Editing a minibinder against a DUF4249 family protein

The target was a DUF4249 family protein from a Gemmatimonadota bacterium.

Target sequence: MGRIRHVCYVLAILVNCFGCQEVPLSSDLVSSPPESIIGYTLILRVTHNDGNPSNLSVGRAYAFSFAGQREVIIHGQYGQETLHQSVRWSYTTESYRATVTIDDVPFSHTYVLTFTSSDAGHFNYNGQFPGLAVWATGTFTITPN

Starting binder sequence: MSQEKREELKKELAKMAEDVEKVEKGEASEEEKQELIKELEEFKKEAEGYYFGLIPLADIAEYFIKKLQ

A model of the two together, with the target as the first chain:
Amino acid sequence: MGRIRHVCYVLAILVNCFGCQEVPLSSDLVSSPPESIIGYTLILRVTHNDGNPSNLSVGRAYAFSFAGQREVIIHGQYGQETLHQSVRWSYTTESYRATVTIDDVPFSHTYVLTFTSSDAGHFNYNGQFPGLAVWATGTFTITPN
Amino acid sequence: MSQEKREELKKELAKMAEDVEKVEKGEASEEEKQELIKELEEFKKEAEGYYFGLIPLADIAEYFIKKLQ
């Protein structure tokens, strides 16, 4: 019966279109960002950048932790295991996105995190300093400290 | 790493960024441009191990040096 098989194929297509998320039965719930990023390490893997040599390098991983309201810890980027910085940062969420802003006047850093699972997704980074603007994109994970 | 030294380096780099802009506008002599490049080279050494977020301060100074050359 061609109609029965065609209907099944259409249902499979609909499941695939909906399957950009997890299993259809509860696919939207796992992608929400955590309400707070304190106590997490954010790991970024850069896949694209603006080609600026002062920017985050393609194919490299970068990590930082939000240890408290006014502290960011940078891990391992240039042979440094830990760099403790007193900077202001903010974390906001909207739908499947989280925005981390690090304000280190006169430098501004923004990471837009689009969650595809409870602990991973894609990021868009923009940095601004007088005379220099940079961007990078890639994937991220978050893990408890 | 000293937070006080980090703040000093930030101020120095921001001042040099203003000077880079003046050179790019043609408001500086060739001698002033070469002096700025020398100051940026010295800054790279002084700023080793300091960051704005994930970006090393020395890499910003190197960017400015290449921009001037």

All structures and outcomes here were computed, so each verdict came from a prediction rather than an assay.

We began with the starting design as the reference. L13→R, in helix 1, left an equally good predicted binder. The leucine had rested on target F129, whereas the arginine lay against target F107 and hydrogen-bonded to the backbone of P130. The binder shifted, and its F52 and F64 also left target F129, so gains and losses may have cancelled.

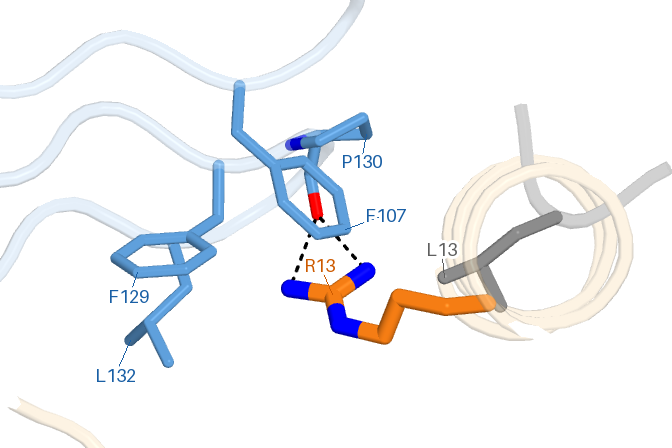
L13→R near target F107, F129, P130 and L132, with the old side chain gray, the new one orange and target residues blue. The close-ups each come from a single predicted structure, whose polar contacts are dashed; the description keeps to bonds found in a majority of the models.

For F52→H with I60→V, the computed verdict was worsened binding. In the binder's loop, histidine made hydrogen bonds to target D104 and H109 but gave up F129. In helix 3, the shorter valine kept target F129 and lost F107 and L132. The polar bonds perhaps failed to repay the lost hydrophobic packing, though either edit could have been responsible.

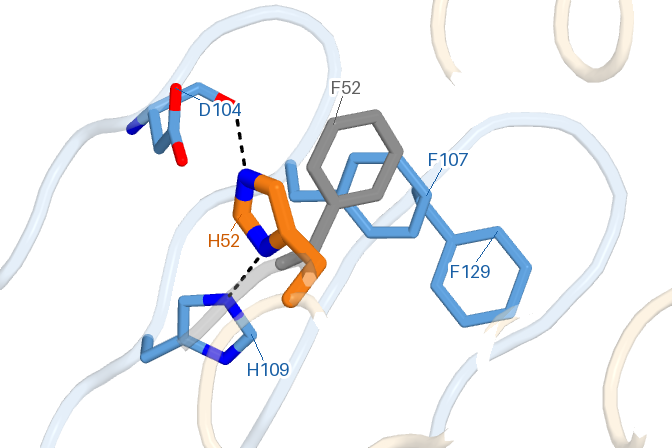
F52→H beside target D104, F107, H109 and F129.

With F64→V, the predicted binding outlook was likely negative. This phenylalanine in binder helix 3 had leaned against target F129. The valine variant could not be placed reliably, so a need for the larger ring was only an inference.

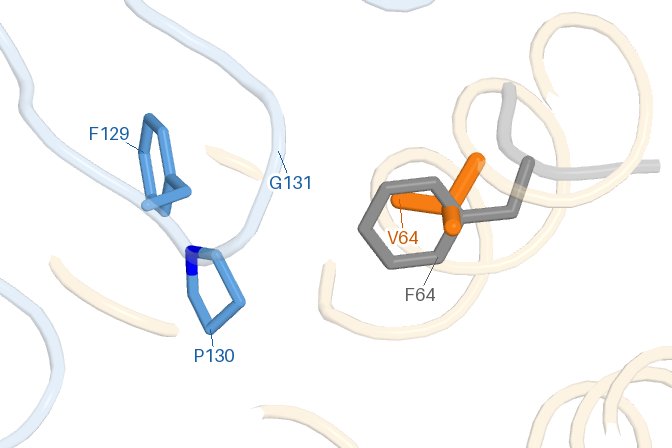
Binder F64→V near target F129, P130 and G131.

The next step, Q3→L with Y63→F, left predicted binding about as good as before. Binder position 3 only grazed target S86 in either form. Both rings at position 63 met target N52 and L132, suggesting that the tyrosine hydroxyl added little.

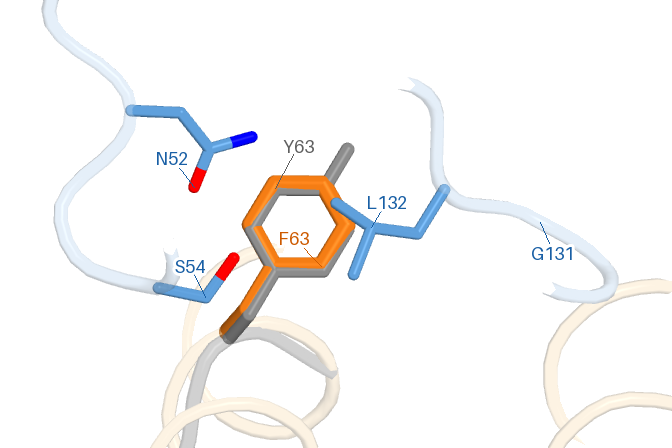
Y63→F beside target N52, S54, G131 and L132.

The modelled verdict on M1→I with K10→R was that binding worsened. Binder M1 had touched target L83, while K10 had formed a salt bridge with target D104 and a hydrogen bond to the backbone of V105. Arginine preserved the charge, but the complex was too uncertain to explain the decline.

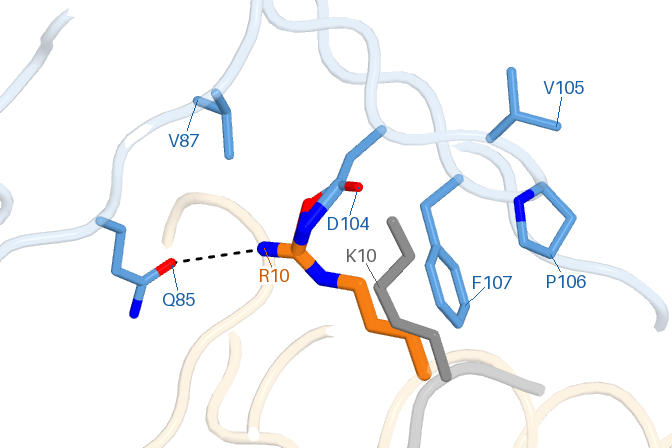
K10→R near target D104, V105, P106 and F107.

For Y51→I with L54→M, the computed outlook was likely neutral. Isoleucine gave up the tyrosine's contacts with target Y78 and L83 and merely brushed I74 and Q85. Methionine kept target Y62 and Y111, exchanging L56, F64 and I74 for L44, F123 and Y125. One greasy setting seemed to substitute for another.

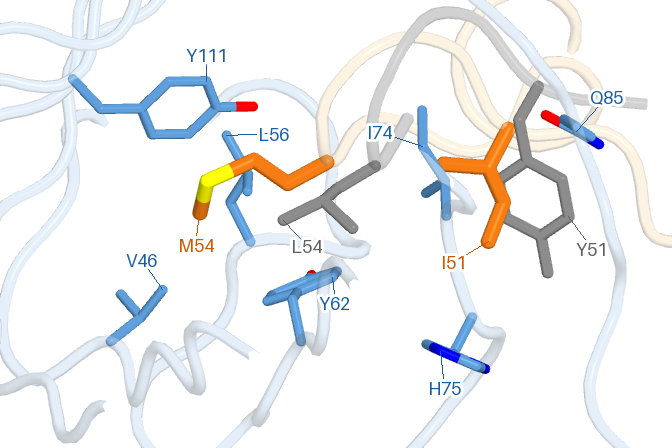
L54→M and Y51→I among target L56, Y62, I74, Q85 and Y111.

F52→L with L54→I gave a binder predicted to match the reference. Leucine 52 still reached target F107 and F129. Isoleucine 54 sat among target Y62, F64, Y111 and Y125, with a backbone hydrogen bond to Y111. Both replacements were hydrophobic, which may be why these aromatic surfaces tolerated them.

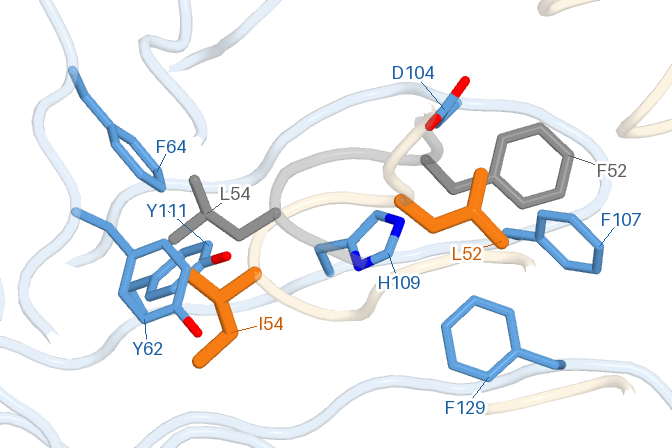
L54→I and F52→L among target Y62, F64, F107, Y111 and F129.

On A17→P with F52→H, the verdict was a fall in predicted binding. Proline added target F129 to the alanine's contact with P130, while histidine again traded F129 for hydrogen bonds to D104 and H109. Proline may have strained helix 1, or the polar ring may have suited the patch poorly; this step could not separate the two.

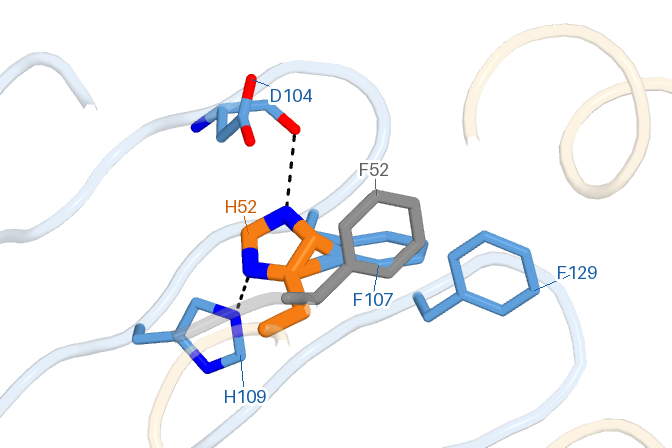
F52→H with target D104, F107, H109 and F129.

For L54→F alone, the modelled outlook was likely positive. Like the leucine, the ring touched Y62 and Y111 on the target's strands, but it left L56, F64 and I74 for L44, V46, F123 and Y125. Methionine had reached similar neighbours without evident benefit, so a broad, rigid ring probably filled this aromatic hollow better. Binder I55 and D59 also picked up target P53. This design became the reference.

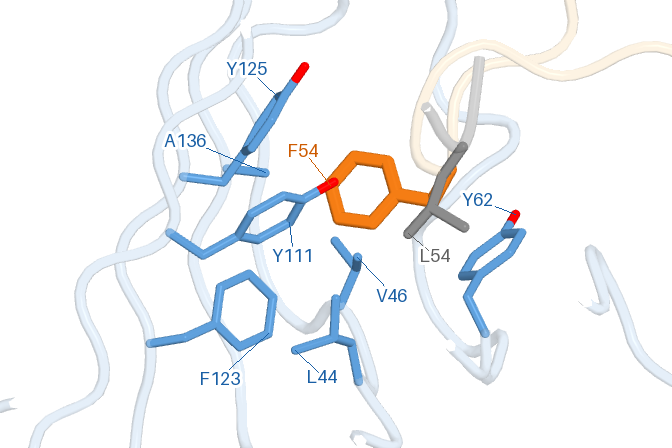
L54→F among target L44, V46, Y62, Y111, F123 and Y125.

R6→H with F64→E left a far weaker predicted binder. Histidine lay against target L83 and Q85 but lacked the arginine's salt bridge to D104 and hydrogen bond to Q85. Glutamate lost target F129 and scarcely reached P130. Removing a charge pair and putting a charge beside a hydrophobic patch were both plausible costs.

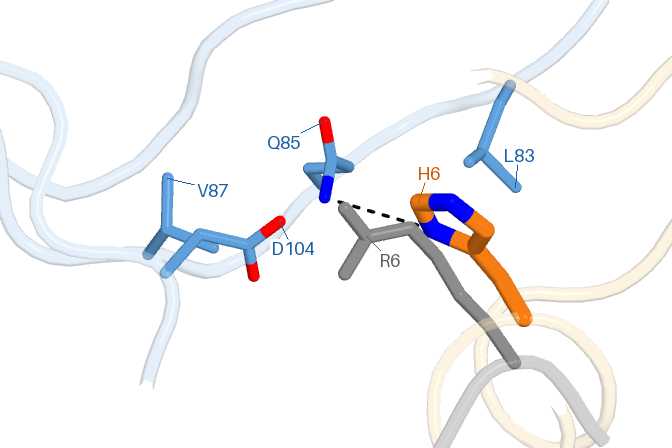
R6→H near target L83, Q85, V87 and D104.

The computed verdict on P56→G with F64→V was sharply worsened binding. Loop position 56 had no consistent target partner before or after, and valine still touched target F129. However, binder I55 and D59 lost target P53, and K10 lost its bond to target V105. A looser loop and a smaller hydrophobic side chain may both have contributed.

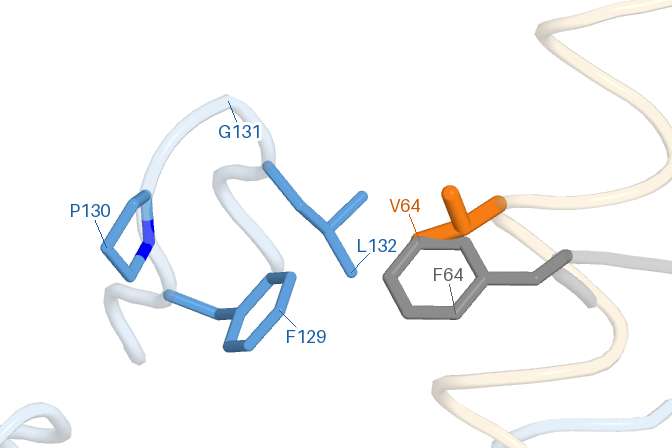
Binder F64→V beside target F129, P130, G131 and L132.

With E21→M and G53→M, the predicted outlook was likely positive. In helix 1, glutamate 21 had made no lasting contact, whereas methionine reached target P130 and G131. In the loop, glycine 53 had only skimmed the target's strands, and methionine now settled against their F64, V72, I74, I102 and H109. Both apparently covered unused nonpolar surface, so neither could take sole credit. Both were carried into the new reference.

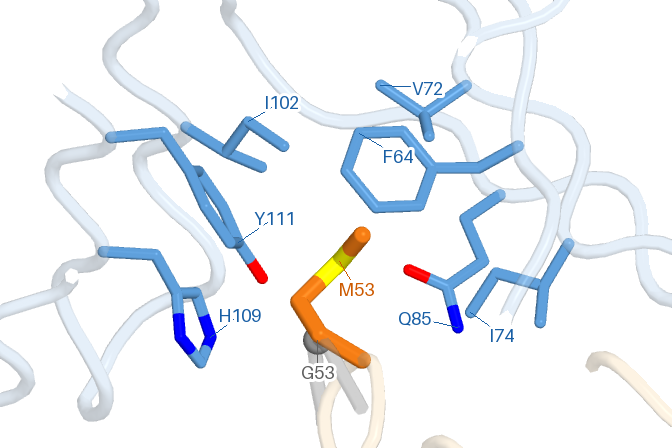
G53→M among target F64, V72, I74, I102 and H109.

S2→D with Y51→H made for a stronger predicted binder. Position 2 had no regular contact in either form. Binder Y51 had by now been hydrogen-bonding to target Q80; histidine instead rested on L83 and made a backbone hydrogen bond to Q85. That may have seated the loop better along the target strand, though the aspartate's part was untested. The pair joined the reference.

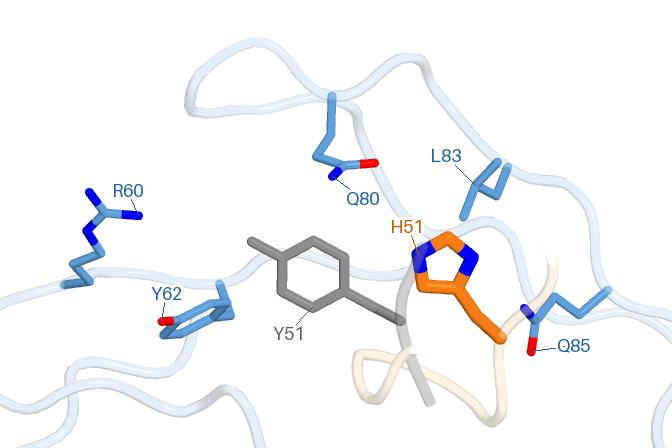
Y51→H near target Q80, L83 and Q85.

For F52→Y with F64→E, the verdict was much worse predicted binding. In the reference, binder F52 had touched target D104, F107 and F129, and binder F64 had touched target F129 and G131. No trustworthy arrangement emerged for the variant, so added polarity against this patch remained just a possible cause.

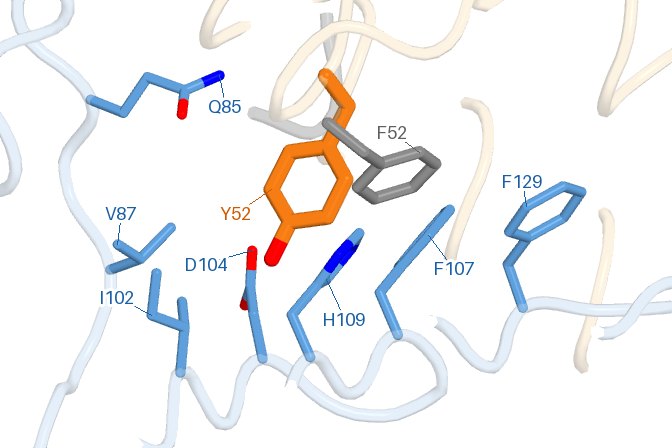
F52→Y near target D104, F107, H109 and F129.

For Q3→E with E62→Q, the computed outlook was likely negative, by a wide margin. Glutamate 3 gained only a glancing touch on target S86, and position 62 had no stable partner either way. Elsewhere, binder H51 lost target L83 and Q85, and F52 lost target F129. The edited residues' own contacts did not explain so large a drop.

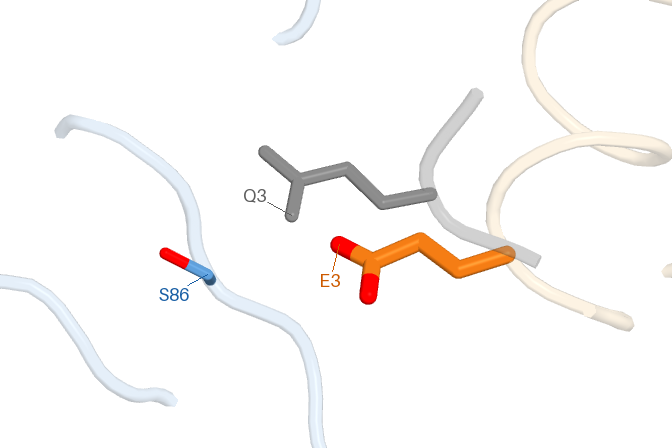
Q3→E beside target S86.

R6→K with K10→Q left the binder far weaker in the prediction. Lysine 6 kept the salt bridge to target D104 and added a hydrogen bond to Q85. Glutamine 10 bonded to the backbone of target D104 and V105 but, being neutral, lost the lysine's salt bridge. That loss was a reasonable suspect, though the edits came together and several binder loop contacts also slipped.

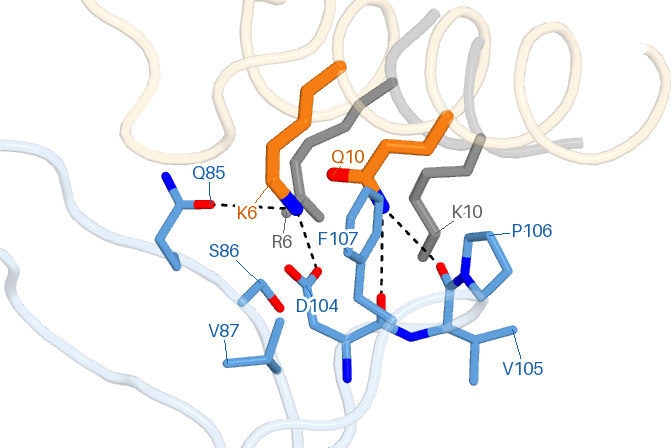
K10→Q and R6→K near target Q85, D104, V105, P106 and F107.

The modelled verdict on K10→W alone was greatly worsened binding. Tryptophan lay on target F107 and F129, abandoning the salt bridge to D104 and the bond to V105, while binder F52 lost target F129. Hydrophobic bulk apparently could not replace the lysine's polar links, and it may have crowded its neighbour.

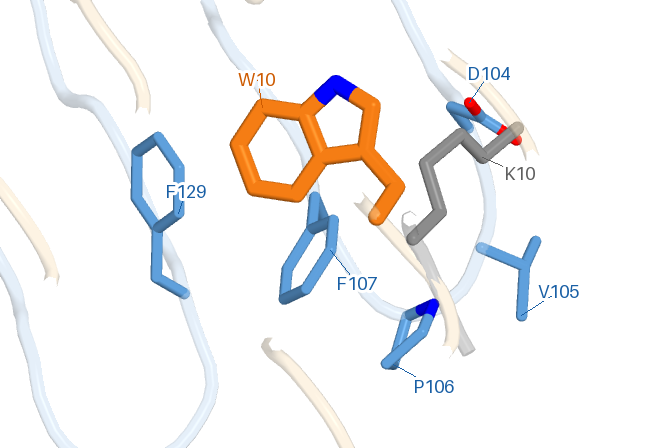
K10→W beside target D104, V105, F107 and F129.

With F54→M, the predicted outlook was likely negative. The ring's neighbours had changed since it was introduced, and in this reference it lay among target L56, Y62, F64 and I74. Methionine retained only Y62. This fitted the idea that an aromatic ring filled the site better than the aliphatic side chains tried there.

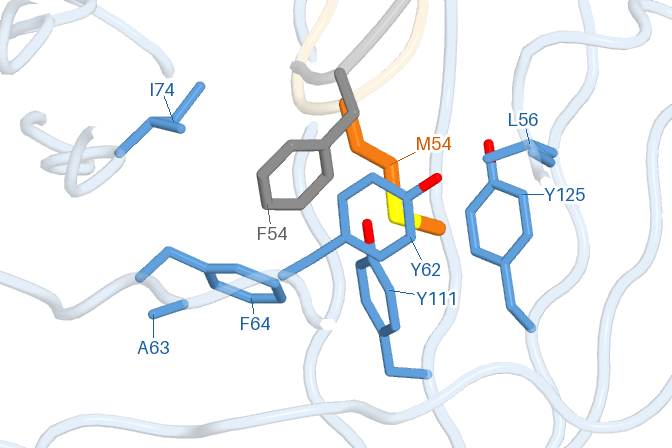
F54→M among target L56, Y62, F64 and I74.

S29→T left a weaker predicted binder. Neither residue at this loop position held a contact with the target. Binder I55 lost target S54, while A14 and Y63 gained target P106 and N52 respectively, but these shifts offered no clear explanation.

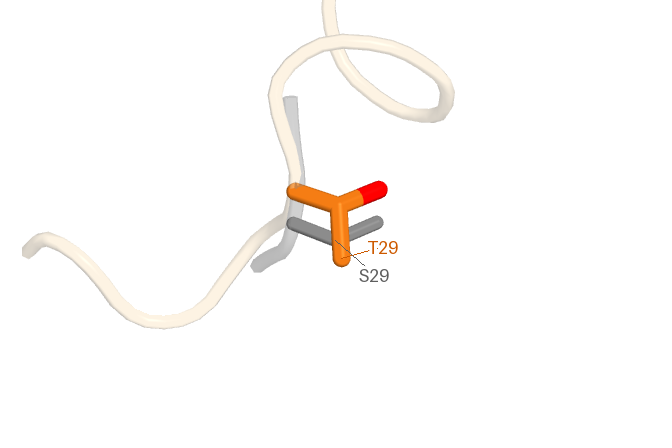
S29→T, with no target residue close enough to be drawn.

The best design overall therefore carried S2→D, E21→M, Y51→H, G53→M and L54→F. It was predicted to bind far better than the starting design, with a confidently modelled interface.

Final binder sequence: MDQEKREELKKELAKMAEDVMKVEKGEASEEEKQELIKELEEFKKEAEGYHFMFIPLADIAEYFIKKLQ

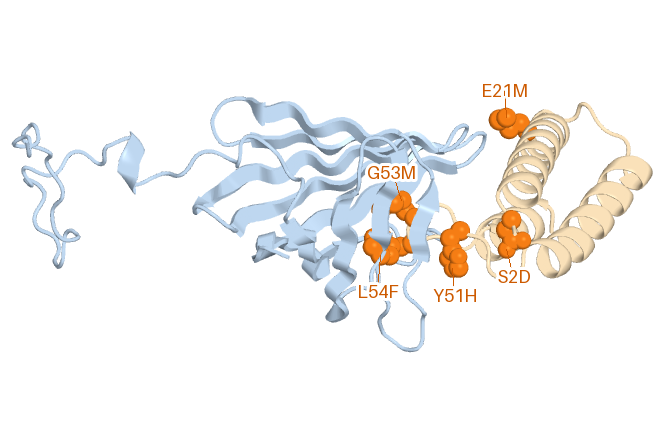
The whole final complex, with the target pale blue, the binder pale orange and side chains that differ from the start as orange spheres.

So what did this target want? The predictions favored a binder loop that laid large hydrophobic side chains on the target's strands: phenylalanine at 54 by target Y62, methionine at 53 by target V72 and I102, and phenylalanine or perhaps leucine at 52 by target F107 and F129. They also favored histidine at 51 beside target L83 and Q85, and methionine at 21 on target P130, although the gains at 21, 51 and 53 all came from paired edits.

On the binder's helices, the predictions favored keeping L13, I60 and F64 as a hydrophobic group around target F129, although arginine was tolerated at 13, and keeping R6 and especially K10 paired with target D104. They argued against tryptophan at 10, valine at 64 and giving up the ring at 54. Less directly, since partner edits were involved, they also argued against removing the positive charge at 6 or 10, and against more polar side chains at 52 or 64.